Tuning a minibinder against a phage integrase domain

The surface covered by this binder is mostly helical, with a little loop at its edges, and it mixes exposed hydrophobic side chains with acidic and basic ones. It belongs to a phage integrase SAM-like domain-containing protein from Bacilli.

The target sequence: MSKRPRLFAGYFLEWIETYKVGAIRDISVSKYYIAHKHLTEICPDLTIDKLDRKAYQSILNEYALTHERQTTMDFHHQIGSCVRDMYHEGLIKRDPTYKAMK

The starting minibinder, 82 residues long: MSDAEFFGFESDEEFDAARSEFLSEFEEAVSRDVESEDEYESIFLRVSESVIRRFSKRQRRGLYRAFYDDFREMSEERRRRR

Backbone model:
């Protein structure tokens, strides 16, 4: 009861500021912030505990409705980097990115 | 200590001056009819990088988020008009 599932979009923002700011080129940091903007538009209420393969693919599908394939692949690489880290850290039990871009 | 001082600015005024520079440059860059969201975001990336280059690494940590927050406000306002 002491831990609550966090919103994925909120975690992603914290993840950017913890692991990317100061570690990568400035232009790349700003691109991660743009990806956060899109997460807040697509899935503002998605919690980490509900971030499964279906949810992840739905995010990509929604993004793809208004973006070209290469732009969607870039978005996938950006948010997928965070999601894979969450999986390796044990915050989620399965890798939601498995076969997401097939 | 203020957030500005935490990020290595002498004052809130100095921090806000950097934000004003970003806003002024961004508004000028989008003063023409920008049709697509992708172009609008690309202009944000270009202007943000241009302004932030003259600041220290510590200062940039505070500015990345501030410029992004300012951009989101402007982006939301732009959508309301369209």
């Amino acid at each position: 009861m002491s831990k609550r599932p966090r919103l994925f979009a909120g975690y992603f923002l914290e993840w950017i500021e913890t692991y990317k700011v100061g570690a990568i080129r400035d232009i790349s940091v700003s691109k991660y912030y743009i990806a956060h903007k899109h997460l807040t538009e697509i899935c503002p209420d998605l919690t980490i505990d509900k971030l499964d393969r279906k949810a992840y693919q739905s995010i990509l599908n929604e993004y793809a409705l208004t973006h070209e394939r290469q732009t969607t692949m870039d978005f996938h690489h950006q948010i997928g980097s965070c999601v894979r880290d969450m999986y390796h850290e044990g915050l989620i039990k399965r890798d939601p990115t498995y076969k997401a871009m097939k | 200590m203020s957030d500005a001082e935490f990020f290595g600015f002498e004052s809130d005024e100095e921090f806000d001056a950097a934000r004003s520079e970003f806003l002024s440059e961004f508004e000028e860059a989008v003063s023409r009819d920008v049709e697509s969201e992708d172009e609008y975001e690309s202009i944000f990336l270009r202007v943000s990088e241009s302004v932030i280059r003259r600041f220290s690494k510590r200062q940039r940590r505070g500015l990345y988020r501030a410029f992004y927050d300012d951009f989101r406000e402007m982006s939301e306002e732009r959508r309301r008009r369209r």

The binder's third and fourth helices lay across a stretch of the target running from L13 to E41. Each candidate carried one mutation and was compared with the baseline, the best design up to that point. Every structure and every effect on binding described here came from computer prediction, and none was measured.

The first candidate, K57N, left predicted binding about the same. On the binder's fourth helix, K57 had rested against the target's loop residue G22 and hydrogen-bonded to its backbone. The shorter asparagine made no lasting contact, which suggests that this link was dispensable. The starting design remained the baseline.

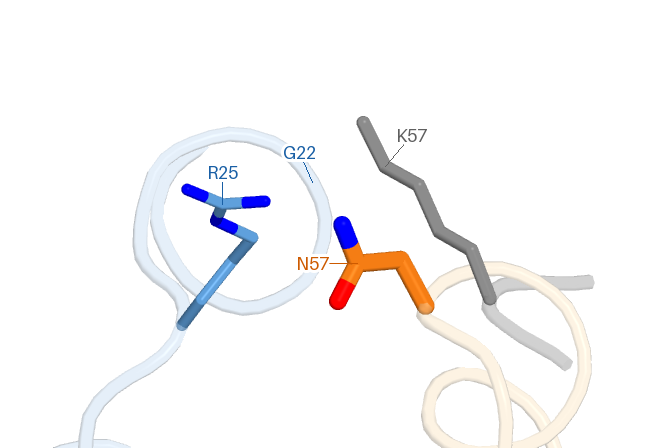
Binder mutation K57N near target G22 and R25, with the old side chain in gray, the new one in orange and target residues in blue. Here and below, any dashes link polar atoms that lie close in one sampled model; the text follows the consensus of the predictions, so the two can differ.

Y64F, on the same helix, also made little difference to computed binding and was not kept. The tyrosine had touched target V21, D26, V29 and Y33, with a hydrogen bond to D26. Phenylalanine, which lacks the hydroxyl, kept only the packing against D26 and V29, so the hydrogen bond seemed to be worth little.

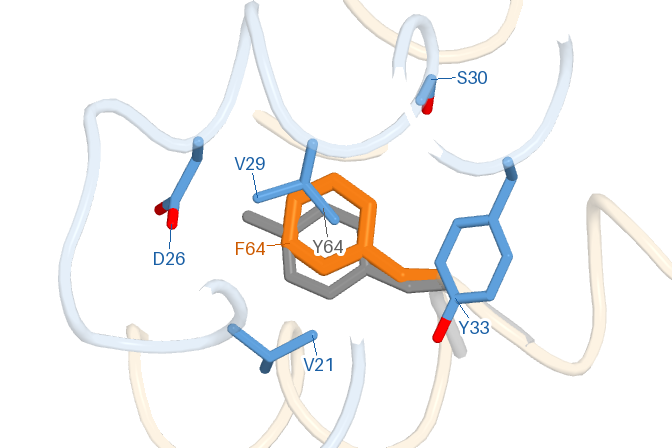
Binder mutation Y64F among target V21, D26, V29, S30 and Y33.

With F71G, the design was predicted to bind more weakly. Further along the fourth helix, F71 had lain against target I34 and K37, and glycine gave up both contacts. Glycine also tends to destabilize helices, so lost packing and a looser helix may each have contributed.

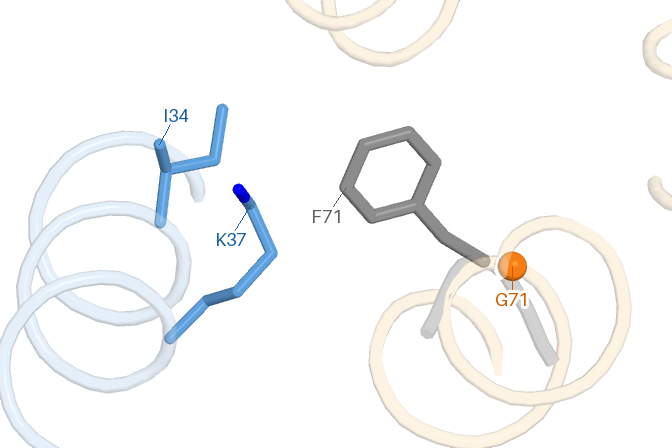
Binder mutation F71G beside target I34 and K37.

E41W sent computed binding down sharply. The binder's E41, on the third helix, had packed against target I34, formed a salt bridge with K37 and hydrogen-bonded to H38. The tryptophan candidate could not be placed reliably on the target. A bulky, neutral ring is probably a poor substitute for a carboxylate beside a lysine and a histidine.

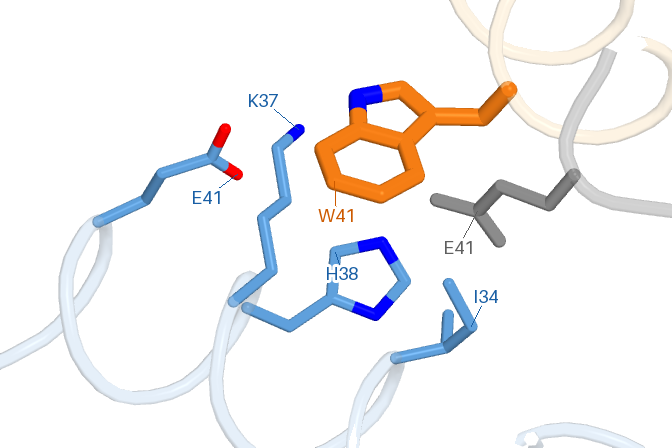
Binder mutation E41W with target I34, K37, H38 and E41.

E41R was likewise expected to be a far weaker binder, and its placement was also uncertain. Arginine would bring a positive charge to where the glutamate had paired with target K37. Both replacements removed the acid and added size, so the site appeared to favor a compact negative group. The binder kept E41.

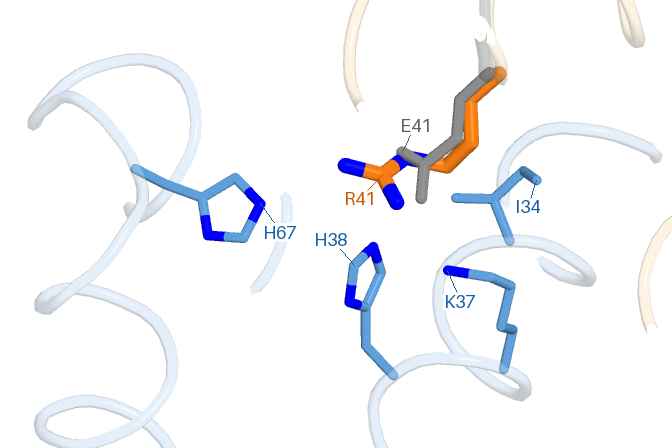
Binder mutation E41R, overlaid on the earlier design's pose, near target I34, K37, H38 and H67.

F44Y was predicted to boost binding. On the binder's third helix, F44 had touched only target I34, while the tyrosine reached S30 as well. Nearby, binder S48 and E49 gained hydrogen bonds to S30 and binder E41 settled against H38, although F71 lost touch with I34. A ring with a polar tip plausibly suits this border between an isoleucine and a serine. This candidate became the baseline.

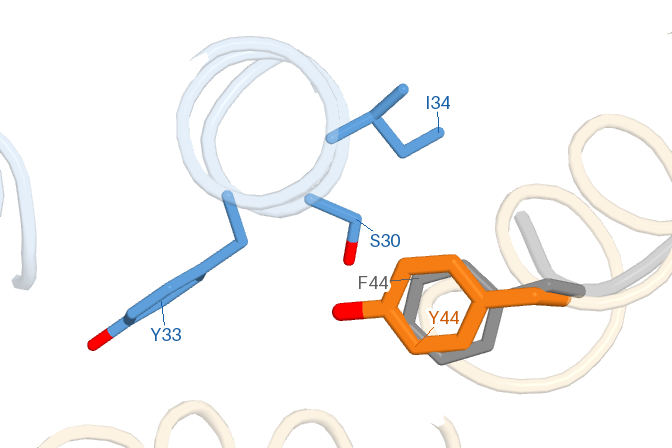
Binder mutation F44Y beside target S30, Y33 and I34.

I52V made for a poorer predicted binder. In the new baseline, I52 of the third helix had no persistent contact with the target, and valine had none either. Elsewhere, binder Y44, S48 and E49 lost their contacts with target S30. The effect may have been indirect, since nothing at the mutated position accounts for it.

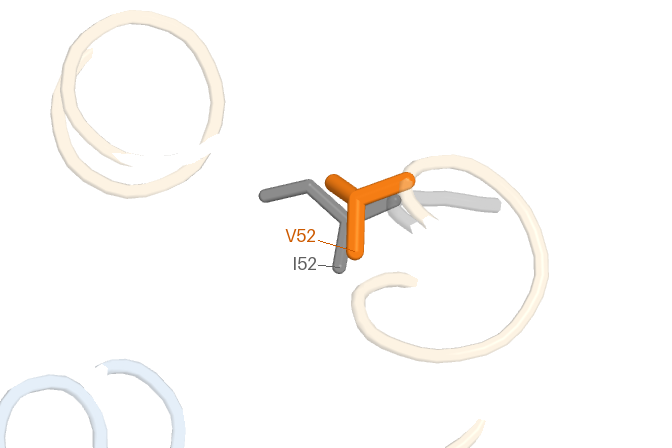
Binder mutation I52V, with the old binder overlaid on the new pose and no target residue close enough to draw.

Computed binding went down with R72I. The arginine, on the binder's fourth helix, had leaned on target K37 and hydrogen-bonded to T40. Isoleucine preserved the packing but has no polar group to offer a threonine, which may explain the decline.

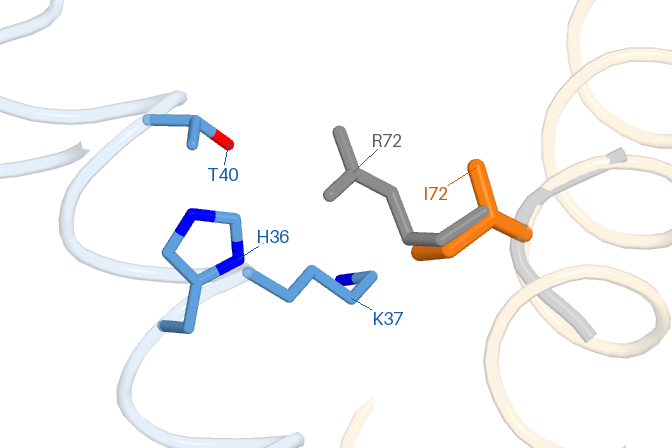
Binder mutation R72I near target H36, K37 and T40.

The E37Y candidate was predicted to bind much more weakly. On the third helix, binder E37 had formed a salt bridge with target K37, despite sitting near the like charge of target E41. Tyrosine found no stable partner, and binder R72 lost its hydrogen bond to T40. The attraction to the lysine had apparently outweighed any repulsion.

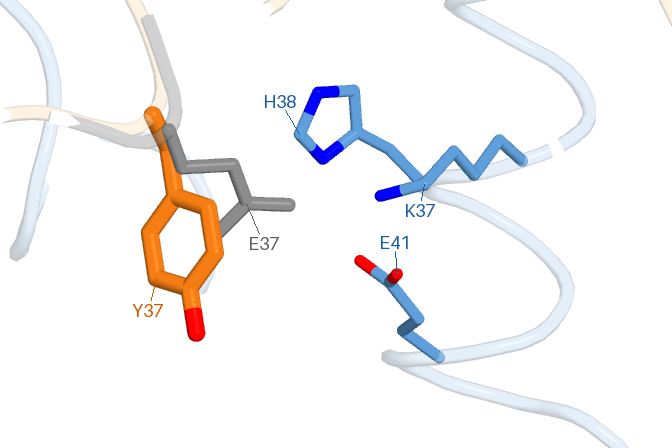
Binder mutation E37Y with target K37, H38 and E41.

E37H, too, was predicted to diminish binding greatly. Histidine only grazed target K37, H38 and H67, and binder R72 came away from both K37 and T40. Neither ring could replace the salt bridge, which pointed to a need for negative charge here. The baseline was still the F44Y design.

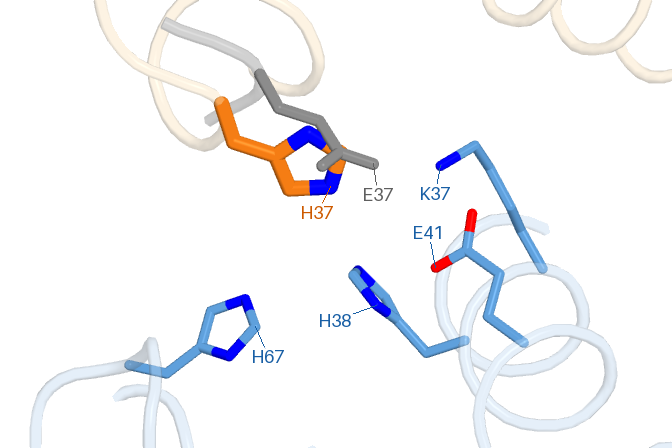
Binder mutation E37H near target K37, H38, E41 and H67.

Y68K gave a far poorer predicted binder. From the fourth helix, Y68 had packed against target Y33 and K37, with hydrogen bonds to their backbone and to H36. No dependable arrangement of the complex emerged with lysine. It lacks the flat ring and would carry a positive charge toward target K37, both likely drawbacks.

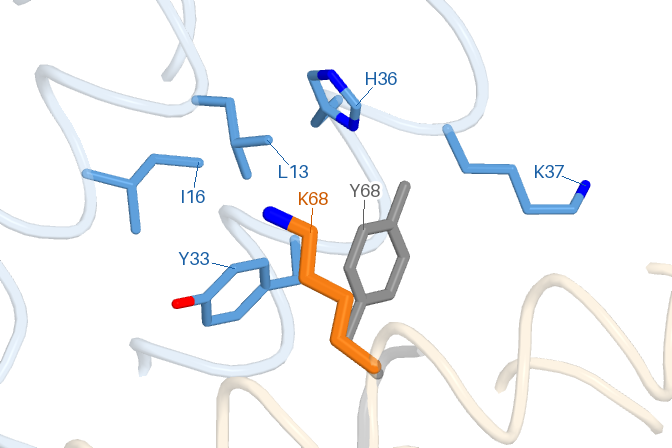
Binder mutation Y68K, overlaid on the earlier design's pose, with target L13, I16, Y33, H36 and K37.

After Y68P, computed binding also fell steeply, again without a trustworthy pose. Proline can supply neither the tyrosine's reach nor its hydroxyl. It also lacks the backbone amide hydrogen that a helix relies on, so it may have distorted the binder as well.

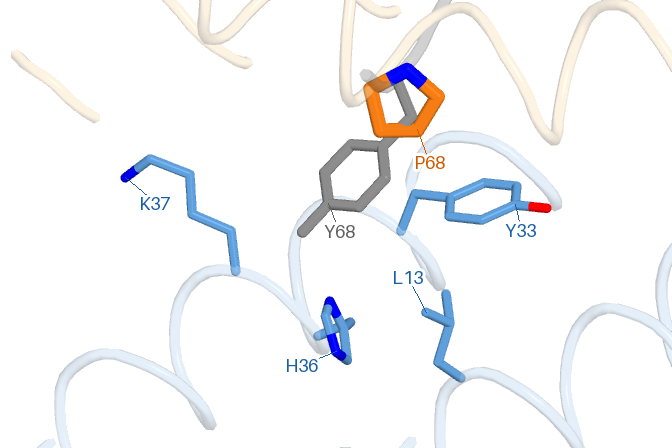
Binder mutation Y68P, overlaid on the earlier design's pose, with target L13, Y33, H36 and K37.

R61E was expected to be a weaker binder. Arginine and glutamate both touched the target's loop residue V21 from the fourth helix, so the local contact does not explain the result. Binder S48 and E49 lost their hydrogen bonds to S30. The charge reversal may also have been unwelcome on a part of the target that carries E17 and D26.

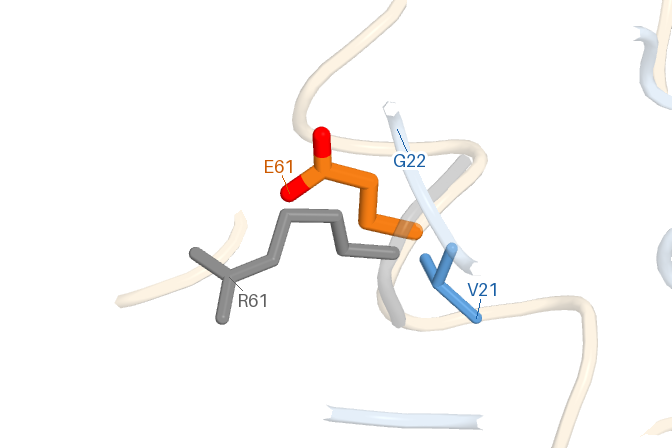
Binder mutation R61E beside target V21 and G22.

With Y64L, the design was predicted to bind more tightly. In this baseline, the tyrosine had touched target V21, V29 and Y33 and hydrogen-bonded to the backbone of D26. Leucine packed against just D26 and V29. Binder L45 gained contact with I34, while the hydrogen bonds from S48 and E49 to S30 disappeared, so their loss need not be costly. The smaller side chain may have let the helices seat more comfortably. The baseline now carried F44Y and Y64L.

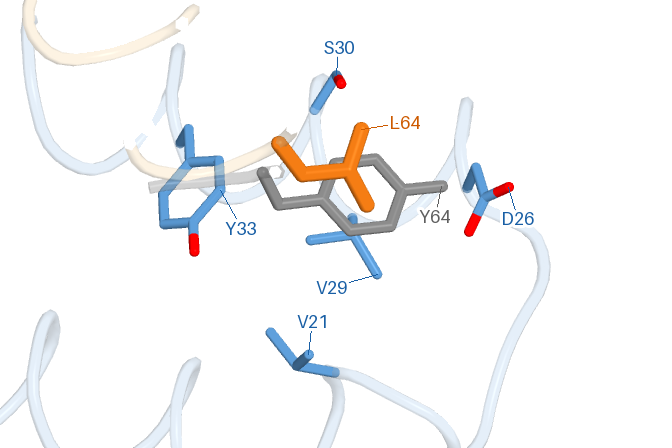
Binder mutation Y64L among target V21, D26, V29, S30 and Y33.

R65V caused a large drop in computed binding. On the fourth helix, R65 had stretched along target L13 and Y33 and formed a salt bridge with E17. Valine merely touched E17. New contacts elsewhere, including binder Y68 with L13, did not compensate, probably because arginine had supplied both a long packing surface and a matching charge.

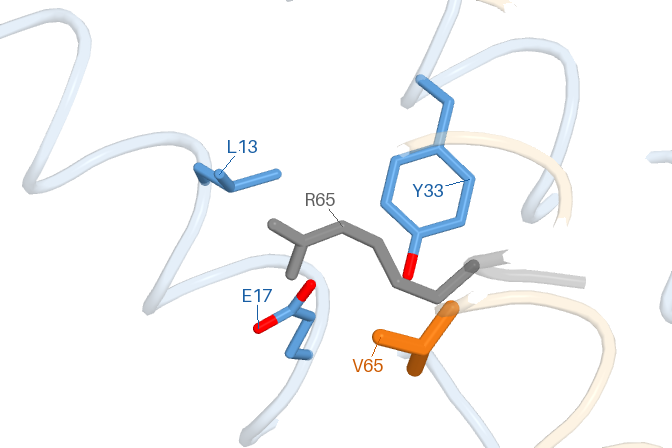
Binder mutation R65V with target L13, E17 and Y33.

L64F was predicted to bind far more weakly than the baseline. Phenylalanine retained the leucine's contacts with target D26 and V29 and added Y33, so lost contacts were not the cause. It had been about equal to tyrosine in the starting design, and leucine had now outperformed both rings. Shape probably mattered more here than the amount of surface touched.

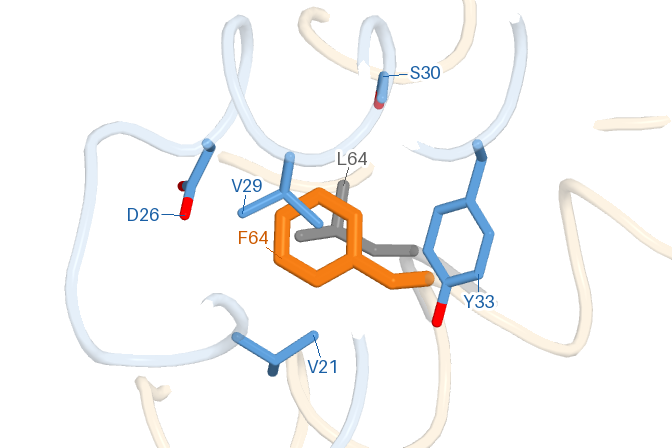
Binder mutation L64F among target V21, D26, V29, S30 and Y33.

Y68N was expected to be a much weaker binder. Asparagine still touched target Y33 but lost the tyrosine's hydrogen bonds and its packing against H36 and K37. Binder E37 and E41 both lost their salt bridges to K37, and binder E37 and D38 instead met target T66, H67 and E68. That shift suggests the tyrosine had helped hold the binder in position.

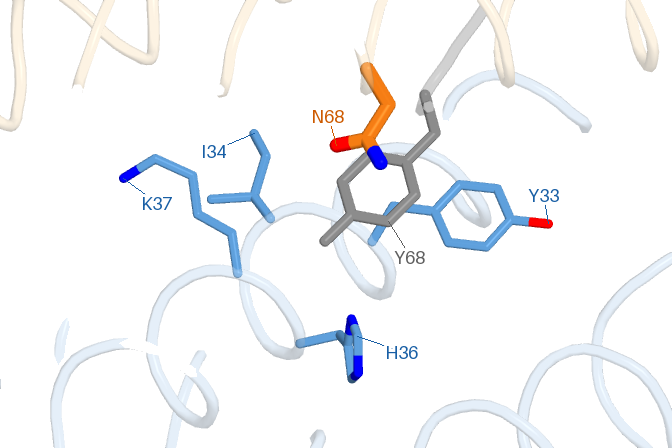
Binder mutation Y68N with target Y33, I34, H36 and K37.

The best design overall carried F44Y and Y64L. It was a far better predicted binder than the starting design, and its interface was modelled with confidence.

Its sequence: MSDAEFFGFESDEEFDAARSEFLSEFEEAVSRDVESEDEYESIYLRVSESVIRRFSKRQRRGLLRAFYDDFREMSEERRRRR

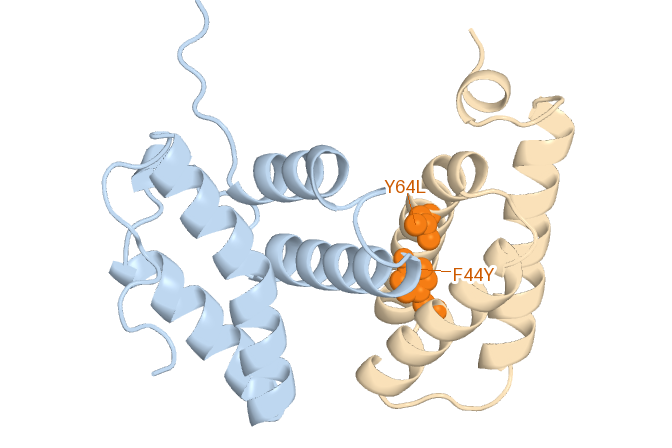
The final complex, with the target in pale blue, the binder in pale orange and the side chains changed from the start as orange spheres.

The predictions favor a binder that surrounds target K37, with acids at binder positions 37 and 41 and a tyrosine at 68 that packs and hydrogen-bonds along target Y33, H36 and K37. They also favor arginine at 65, lying across target L13 and Y33 and pairing with E17. Between these anchors, the preferred side chains were tyrosine at 44, against target S30 and I34, and leucine at 64, against D26 and V29. Binder F71, R72, R61 and I52 each did better than the one alternative tried, while K57 tolerated a change.

The changes to avoid, by these predictions, are removing either acid, replacing Y68, shortening R65 to a small hydrophobic residue and returning an aromatic ring to position 64. Matching charge and shape appeared to count for more on this surface than simply adding contacts.